Antibody Fv variants against a bacterial ester cyclase

The starting design is an antibody Fv that sits across a helical stretch and a neighbouring strand of its target, a bacterial ester cyclase. Every structure and every effect on binding here comes from computational prediction, and none is measured.

Target: MTESRALRALREAIVLEHMESQNDHDFDTSLNTFPHPRYEIMASGQVLDGVDAVRAYWQRTRAAFPDQRNKVIDVHHADDAVIVEFELQGTHLGSLIGEEVTGRSFKVRMVGFFLFDKDVLVCQRVYGDTATVMAQLGMLKVPEKF

Starting design: VH: QVQLQESGPGLVKPSETLSLTCTVSGFSISTVNVHWVRQAPGKGLEWLGVIKPNGSTDYNTPFTSRLTISVDTSKNQFSLKLSSVTAADTAVYYCARRKSSAFDHWGQGTLVTVSS VL: EIVLTQSPDFQSVTPKEKVTITCRASQSVGIYLHWYQQKPDQSPKLLIKHRQVLESGIPSRFSGSGSGTDFTLTINSLEAEDAATYYCQQSDDLPWTFGQGTKLEIK

Here is the predicted structure of the unmutated complex.
Amino acid sequence: MTESRALRALREAIVLEHMESQNDHDFDTSLNTFPHPRYEIMASGQVLDGVDAVRAYWQRTRAAFPDQRNKVIDVHHADDAVIVEFELQGTHLGSLIGEEVTGRSFKVRMVGFFLFDKDVLVCQRVYGDTATVMAQLGMLKVPEKF
Amino acid sequence: QVQLQESGPGLVKPSETLSLTCTVSGFSISTVNVHWVRQAPGKGLEWLGVIKPNGSTDYNTPFTSRLTISVDTSKNQFSLKLSSVTAADTAVYYCARRKSSAFDHWGQGTLVTVSS
Amino acid sequence: EIVLTQSPDFQSVTPKEKVTITCRASQSVGIYLHWYQQKPDQSPKLLIKHRQVLESGIPSRFSGSGSGTDFTLTINSLEAEDAATYYCQQSDDLPWTFGQGTKLEIK
């Protein structure tokens, strides 16, 4: 009980340091929250394994969306994960995948699974709503209802 | 070791421009937000503004017409200029580094008195 | 702008007692609430970030809790050196704002 509470507090501190350093564009601090950086981007199926792959991803996304930032909405704890519901926003000022730059902004709800082995962060698995982002940027029509 | 140090004249005449410099060390000023905060004697803390790594600025509403915050990366310096000062601008002025949304390092502060 | 109201404004306290200070925000700031200590003639010092994350080098007698609009800073066993003014600060929305401060004095 007391040990589990202390572990959750430590894990949350690690996750918040990771996410807040992203807002600061302090990618060295972000990398240092993992002994071995690993991202799983569920929207595209990409796996970014290691320092070079993860840093390159951040550099590309910030080139496309220089003002990109995250805002935590809620934090949940599971046995081996910290799950963060957050809002991601940015303005489309550079090309990410070869598309025409729109100059439009997006704001979308996201979920991040920060997977842990005890107090060691081993992976961030990110679920995003690419269709909503593309619609907000004027690149896709999305049905209003399912 | 992260350090911030404010410098500038301690006395400024009314209607003139208050000009301060924050010299930093122990971190890259090209990647880190430094904010200006002031504290009038016996009063609380008041956020003034920031210049972000991309060069854009945000200023607290009362100061938008009088405040200029800039950076000189070759000198590791942030500058604050507040024009048209009055006695109400008498305060201790701090520069502070923002990391993870909080001000984790502060300068020692410098008192600026606006007086004839 | 988001107004932060601290309570109490002032408290005279006895060493080794538990002290609580509250900060209420005029609208939700989520987890984006931080606590600073300022001793006389000194600059502010970060104690706690994101409502509950203790800054490195800060004694474990300090703790924080809350979310949304209501936050608490706790000193579990007051030391004489804890006599200071305490400020909450929000970083949810511009302009960044501080509470009015809570001054703690030793009886």

Numbering runs sequentially along each chain, with no antibody scheme, and binder residues are marked VH or VL.

On the strand, VL Y32 lies against target K71 and V72 and hydrogen bonds to the V72 backbone, while VL D92 forms a salt bridge with target K71. VL I31 spans target L16 and V72. CDR-L2 follows the helix: VL H50 rests on target L16 and E20, VL R51 and VL Q52 meet target E12 through a salt bridge and a hydrogen bond respectively, and VL V53 covers target A13.

In CDR-H3, VH K99 pairs with target D26. VH S100 contacts target E20 and makes a backbone hydrogen bond to target D24, and VH S101 hydrogen bonds to target E20. VH R98 sits near another positive charge, target R69. This design is the first baseline, and each variant is built on and compared with the baseline current at the time.

The VL Q52K variant is predicted to bind less strongly. The glutamine's hydrogen bond to target E12 becomes a salt bridge. That looks complementary, but VL R51 already pairs with this glutamate, so a second positive charge may add little while repelling its neighbour. The baseline keeps VL Q52.

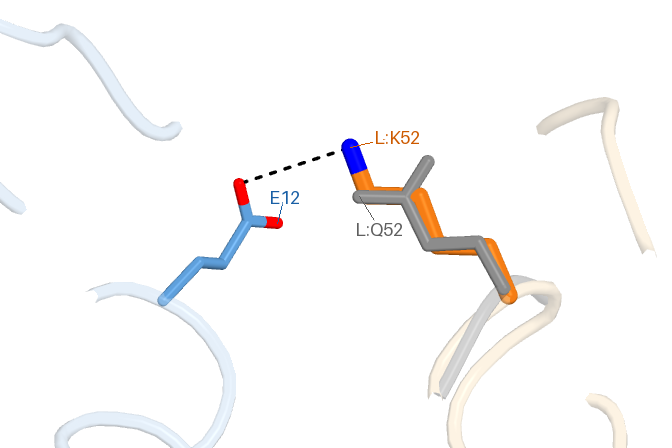
VL Q52K beside target E12, with the old side chain in gray, the new one in orange and the target residue in blue. In every panel, a dashed line is a polar contact in that particular model; the text follows the consensus of the predictions, so the two can differ.

Given VL Y32E, the model expects greatly diminished binding. The tyrosine supplies a ring against target K71 and V72 and a hydrogen bond to the strand backbone. With glutamate, the Fv can no longer be placed reliably on the target. A negative charge near the target lysine is apparently no substitute, and the mutation is dropped.

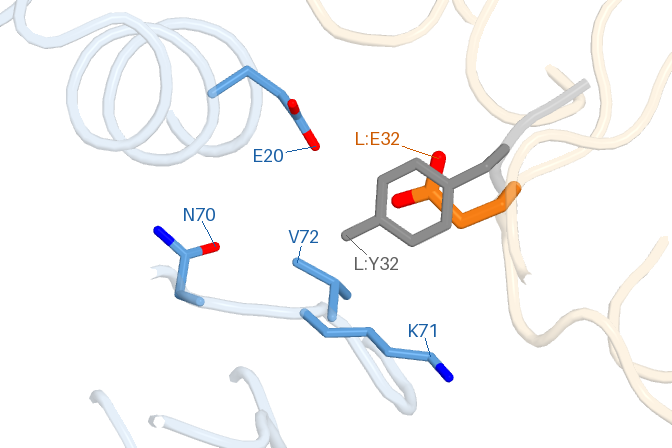
VL Y32E with target E20, N70, K71 and V72.

As far as predicted binding goes, the combination of VH T31S, VL R51K and VL D92S is about neutral. VH position 31 stays at the fringe, grazing target D24 and now H25. VL K51 gives up the arginine's salt bridge to target E12, and the VL Q52 hydrogen bond goes too. VL S92 makes a backbone hydrogen bond to target K71, while VL D93 takes over the salt bridge. Losses and gains may cancel, though the separate effects are unknown. The baseline stands.

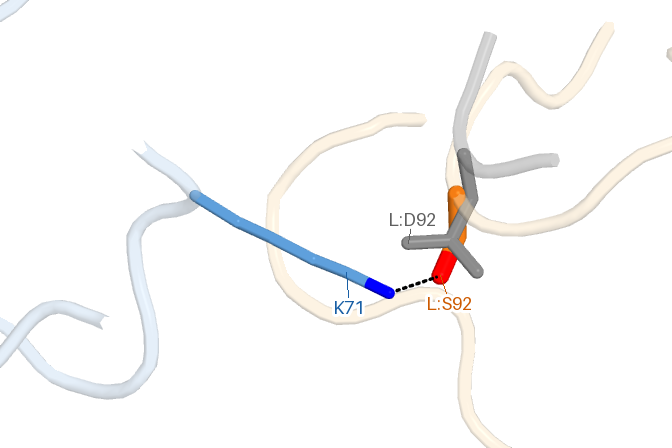
VL D92S with target K71.

Following VH R98N, the Fv is predicted to bind about as strongly as before. Asparagine removes the positive charge near target R69 but finds no lasting contact of its own. The apparent repulsion therefore seems to cost little, and VH R98 stays in the baseline.

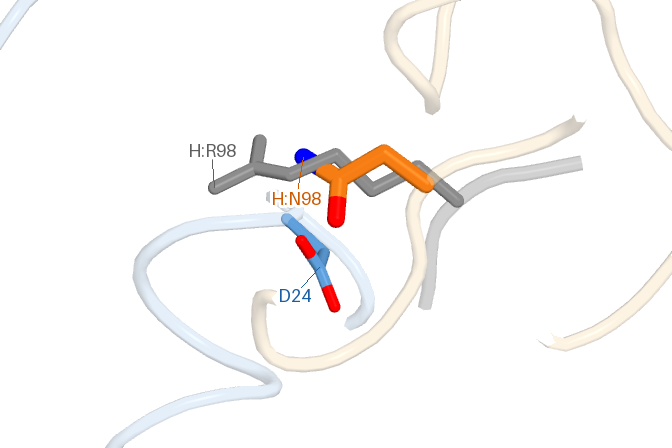
VH R98N with target D24.

The VL Y32D variant is predicted to bind far less strongly. The short aspartate only brushes target K71 and V72, and the hydrogen bond to the V72 backbone is gone. A carboxylate has neither the ring's broad surface nor a hydrogen to donate, which could explain the results for both acidic replacements. The tyrosine stays.

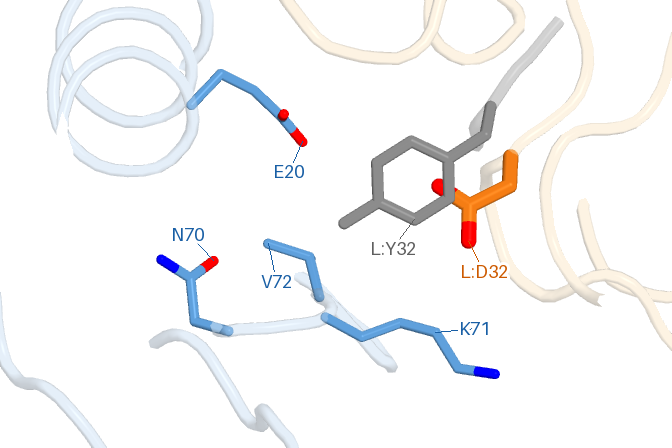
VL Y32D with target E20, N70, K71 and V72.

Given VH K99N, VH S101F and VL R51K together, the model expects diminished binding. VH N99 loses the salt bridge to target D26 and only skims D24. VH F101 trades the hydrogen bond to target E20 for contact with target N23 and R69, and VL K51 lets go of target E12.

The Fv also shifts, gaining hydrogen bonds from VH S100 to target D24 and from VL S91 to target R69. VH R98 is no longer close to target R69, but VL I31 and VL H50 both leave target L16. The new contacts seem not to repay the lost ones, although no single mutation can be blamed. None is kept.

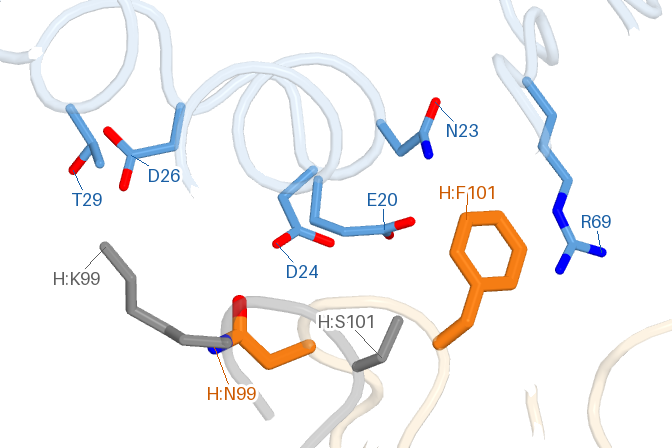
VH S101F and VH K99N with target E20, N23, D24, D26 and R69.

For binding the target, the set VH N33Y, VL H50N and VL Q52Y is computed to be detrimental. VH position 33 swaps a glancing contact with target D24 for one with target N23. VL Y52 keeps a hydrogen bond to target E12 and adds packing against target A9 and E12. VL N50, however, hardly reaches target L16, where histidine rests on both L16 and E20. Uncovering the leucine is a plausible cost, but this variant does not isolate it. The baseline is unchanged.

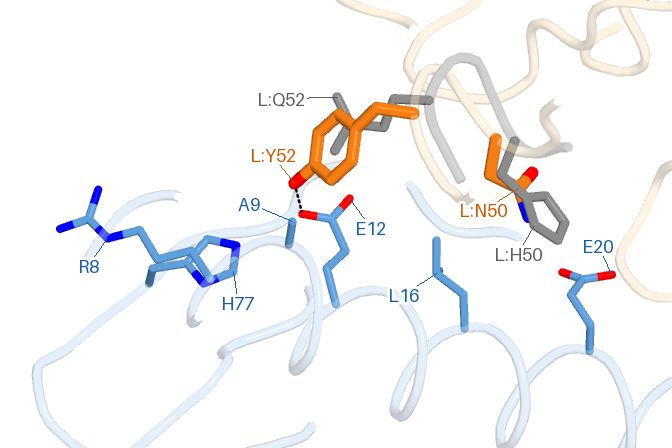
VL Q52Y and VL H50N with target A9, E12, L16 and E20.

Following VL Y32F, the Fv is predicted to bind much more weakly. Phenylalanine keeps the ring that lies against target K71 and V72 and removes only the hydroxyl, yet no dependable binding arrangement emerges. This suggests that the hydrogen bond to the target V72 backbone anchors the interface, which also fits the glutamate and aspartate results. VL Y32 is retained.

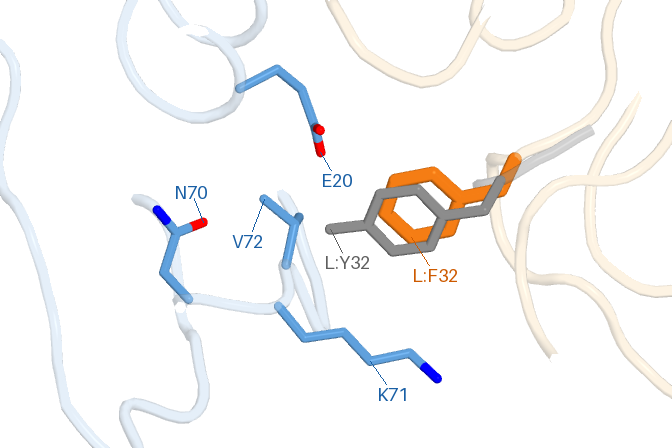
VL Y32F with target E20, N70, K71 and V72.

The VH S100D variant is expected to bind less strongly. Aspartate still touches target E20, but the backbone hydrogen bond to target D24 is lost and a negative charge now sits near target E17 and D24. Repulsion from this acidic face of the helix is the likely cause, and the baseline keeps its neutral serine.

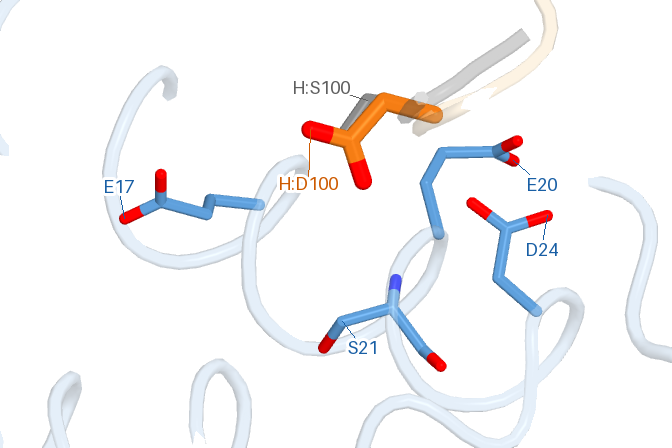
VH S100D with target E17, E20, S21 and D24.

Given VH I29V, VH R98K and VL I31V together, the model expects improved binding. VH position 29 makes no consistent contact with either side chain. VH K98 forms a salt bridge with target D24, where the arginine sits near target R69. The smaller VL V31 keeps its contact with target V72 but, in this structure, loses target L16. The new salt bridge may help, but the gain belongs to the three mutations as a group. All three enter the baseline.

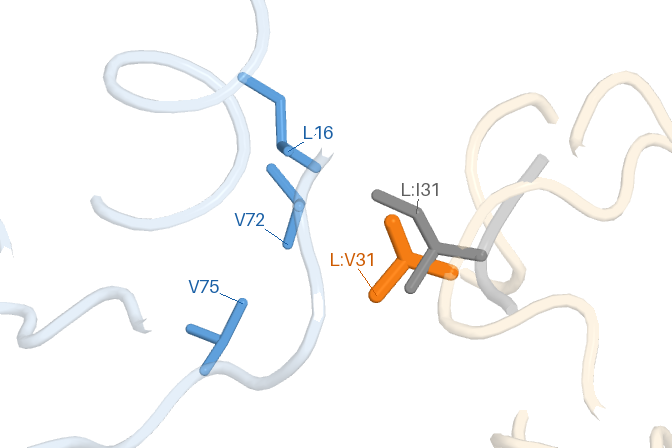
VL I31V with target L16, V72 and V75.

As far as modelled binding goes, VL V53Y is strongly detrimental. Valine touches only target A13, whereas tyrosine spreads over target A9, E12 and A13 and hydrogen bonds to E12. Elsewhere, VH N33 gains a hydrogen bond to target D24 and VH S101 settles against target E20, while VL D92 loses a backbone hydrogen bond to target K71. These changes are mostly gains and do not explain so large a drop. The ring may simply be too bulky this close to the helix. It is not kept.

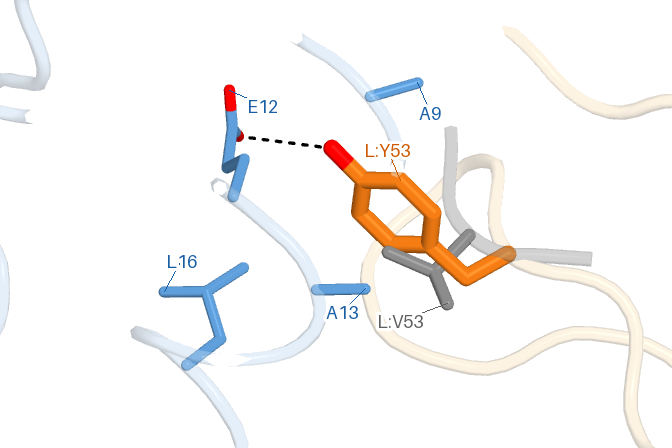
VL V53Y with target A9, E12, A13 and L16.

Following VL D92Y, the Fv is predicted to bind more strongly. Tyrosine keeps the backbone hydrogen bond to target K71 and lays its ring against target K71 and I73. The aspartate's salt bridge is lost, but neighbouring VL D93 now pairs with the lysine. The interface thus seems to gain nonpolar contact without giving up the charge pair. VL Y92 joins the baseline.

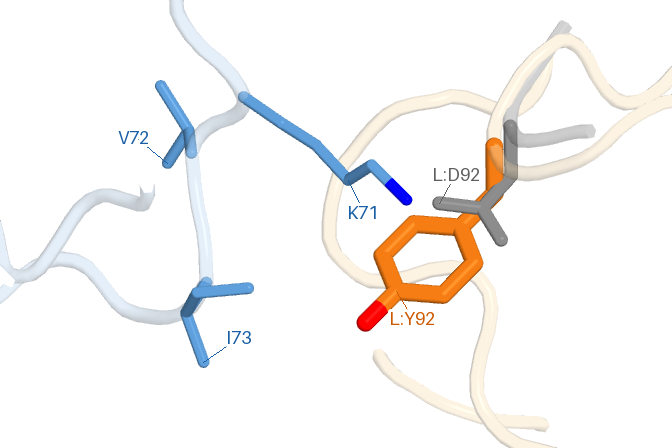
VL D92Y with target K71, V72 and I73.

The VL Y32F variant, now made on this baseline, is again predicted to bind far less strongly. Without the hydroxyl, the defined contacts with target K71 and V72 give way to an uncertain placement of the Fv. The gains elsewhere apparently do not relieve its dependence on the hydrogen bond to the strand, and VL Y32 stays.

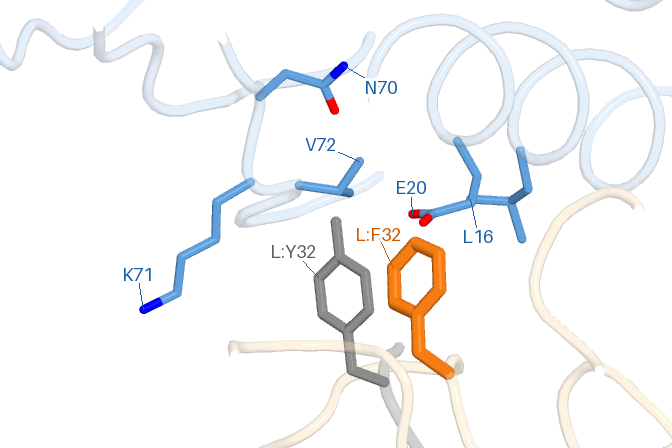
VL Y32F with target L16, E20, N70, K71 and V72.

Given VL V53F, the model expects diminished binding. Like tyrosine, phenylalanine extends the contact from target A13 to A9 and E12. The Fv moves on the target, VL H50 loses target E20, and VH K98 regains a salt bridge to target D24 that the current baseline lacks. Both aromatic replacements fare worse despite touching more of the helix, which points to limited room. The baseline keeps valine.

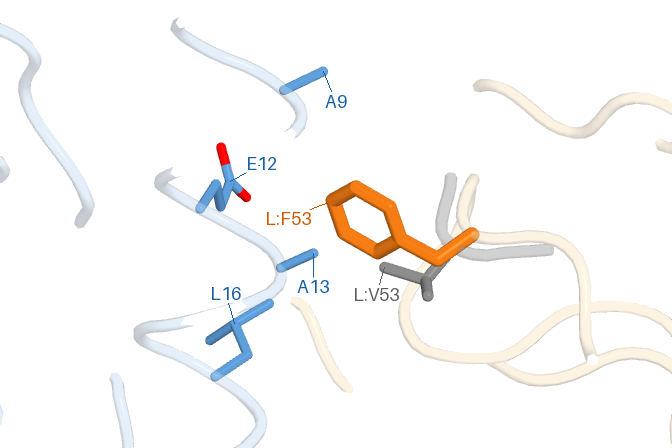
VL V53F with target A9, E12, A13 and L16.

For binding the target, VL Y92E is predicted to be detrimental. Glutamate lies along target K71 and forms a salt bridge with it, but the backbone hydrogen bond and the contact with target I73 disappear, as does the salt bridge from VL D93. In effect one charge pair seems to replace another at the cost of the tyrosine's contacts. VL Y92 stays.

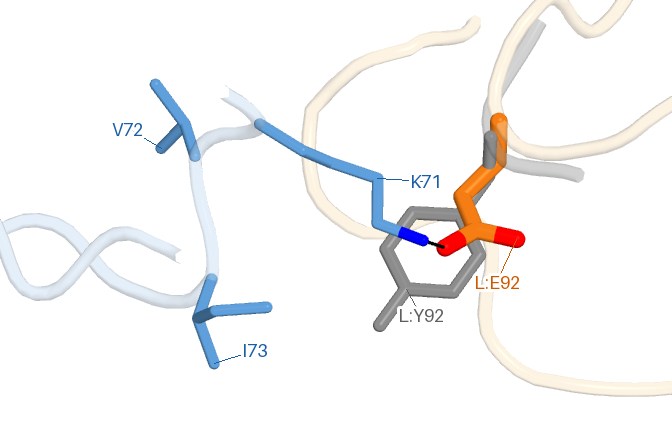
VL Y92E with target K71, V72 and I73.

Following VL V53T, the Fv is predicted to bind more strongly. Threonine is close to valine in size and rests on target A13 in the same way. No new contact appears and VL H50 loses target E20, so the contacts do not account for the gain. A small, more polar side chain may suit this part of the helix. VL T53 is carried forward.

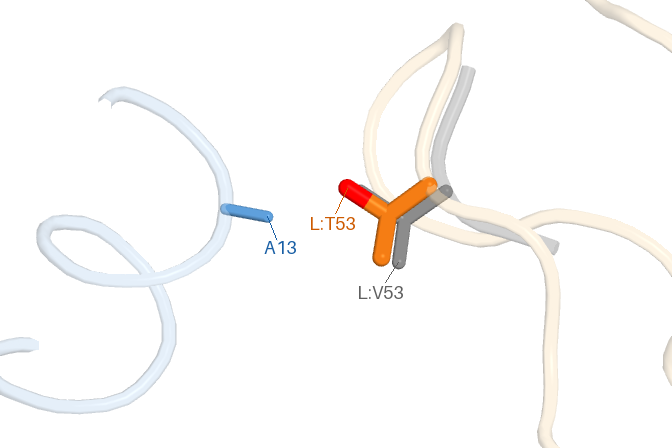
VL V53T with target A13.

The best design overall carries VH I29V, VH R98K, VL I31V, VL V53T and VL D92Y. It is predicted to bind far better than the starting design, and its interface is modelled with confidence.

Final design: VH: QVQLQESGPGLVKPSETLSLTCTVSGFSVSTVNVHWVRQAPGKGLEWLGVIKPNGSTDYNTPFTSRLTISVDTSKNQFSLKLSSVTAADTAVYYCARKKSSAFDHWGQGTLVTVSS VL: EIVLTQSPDFQSVTPKEKVTITCRASQSVGVYLHWYQQKPDQSPKLLIKHRQTLESGIPSRFSGSGSGTDFTLTINSLEAEDAATYYCQQSYDLPWTFGQGTKLEIK

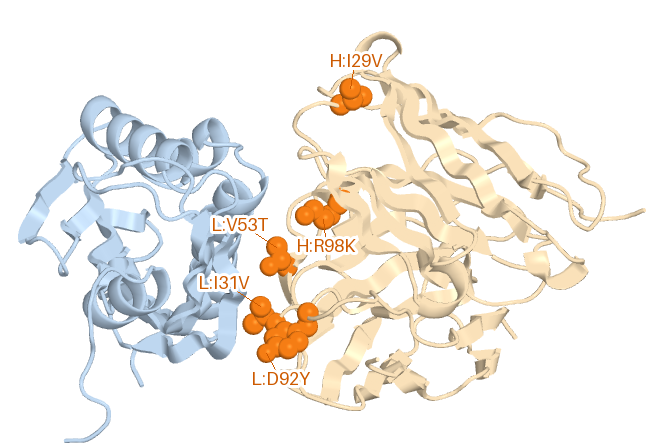
The whole final complex, with the target in pale blue, the binder in pale orange and the side chains that differ from the start as orange spheres.

Some contacts vary between structures. In the final complex, VH K98 lies near target R69 with no bridge to target D24, VL V31 touches target L16 as well as V72, and VL Y92 holds target K71 but not I73. Explanations that rest on these variable contacts deserve less weight.

The predictions favor, above all, tyrosine at VL 32, with its ring against target K71 and V72 and its hydrogen bond to the strand backbone. Nearby they favor tyrosine at VL 92, leaving VL D93 to pair with target K71. Along the helix, the preferred design covers target L16 with aliphatic VL V31 and the ring of VL H50, meets target E12 with VL R51 and neutral VL Q52, and places a small residue over target A13 at VL 53, where threonine is the best of those tried. In CDR-H3 it keeps VH K99 against target D26 and small polar serines at VH 100 and 101 against target E20 and D24. The evidence for VL 31, 50 and 51 and for VH 99 and 101 is less direct, since they change only in combinations.

The predictions disfavor phenylalanine or an acid at VL 32, an aromatic ring at VL 53, a second positive charge at VL 52, an acid in place of VL Y92, and a negative charge at VH 100 facing the acidic helix. On this target, an added salt bridge or a wider contact is not enough to improve predicted binding when the side chain's size or charge suits its surroundings poorly.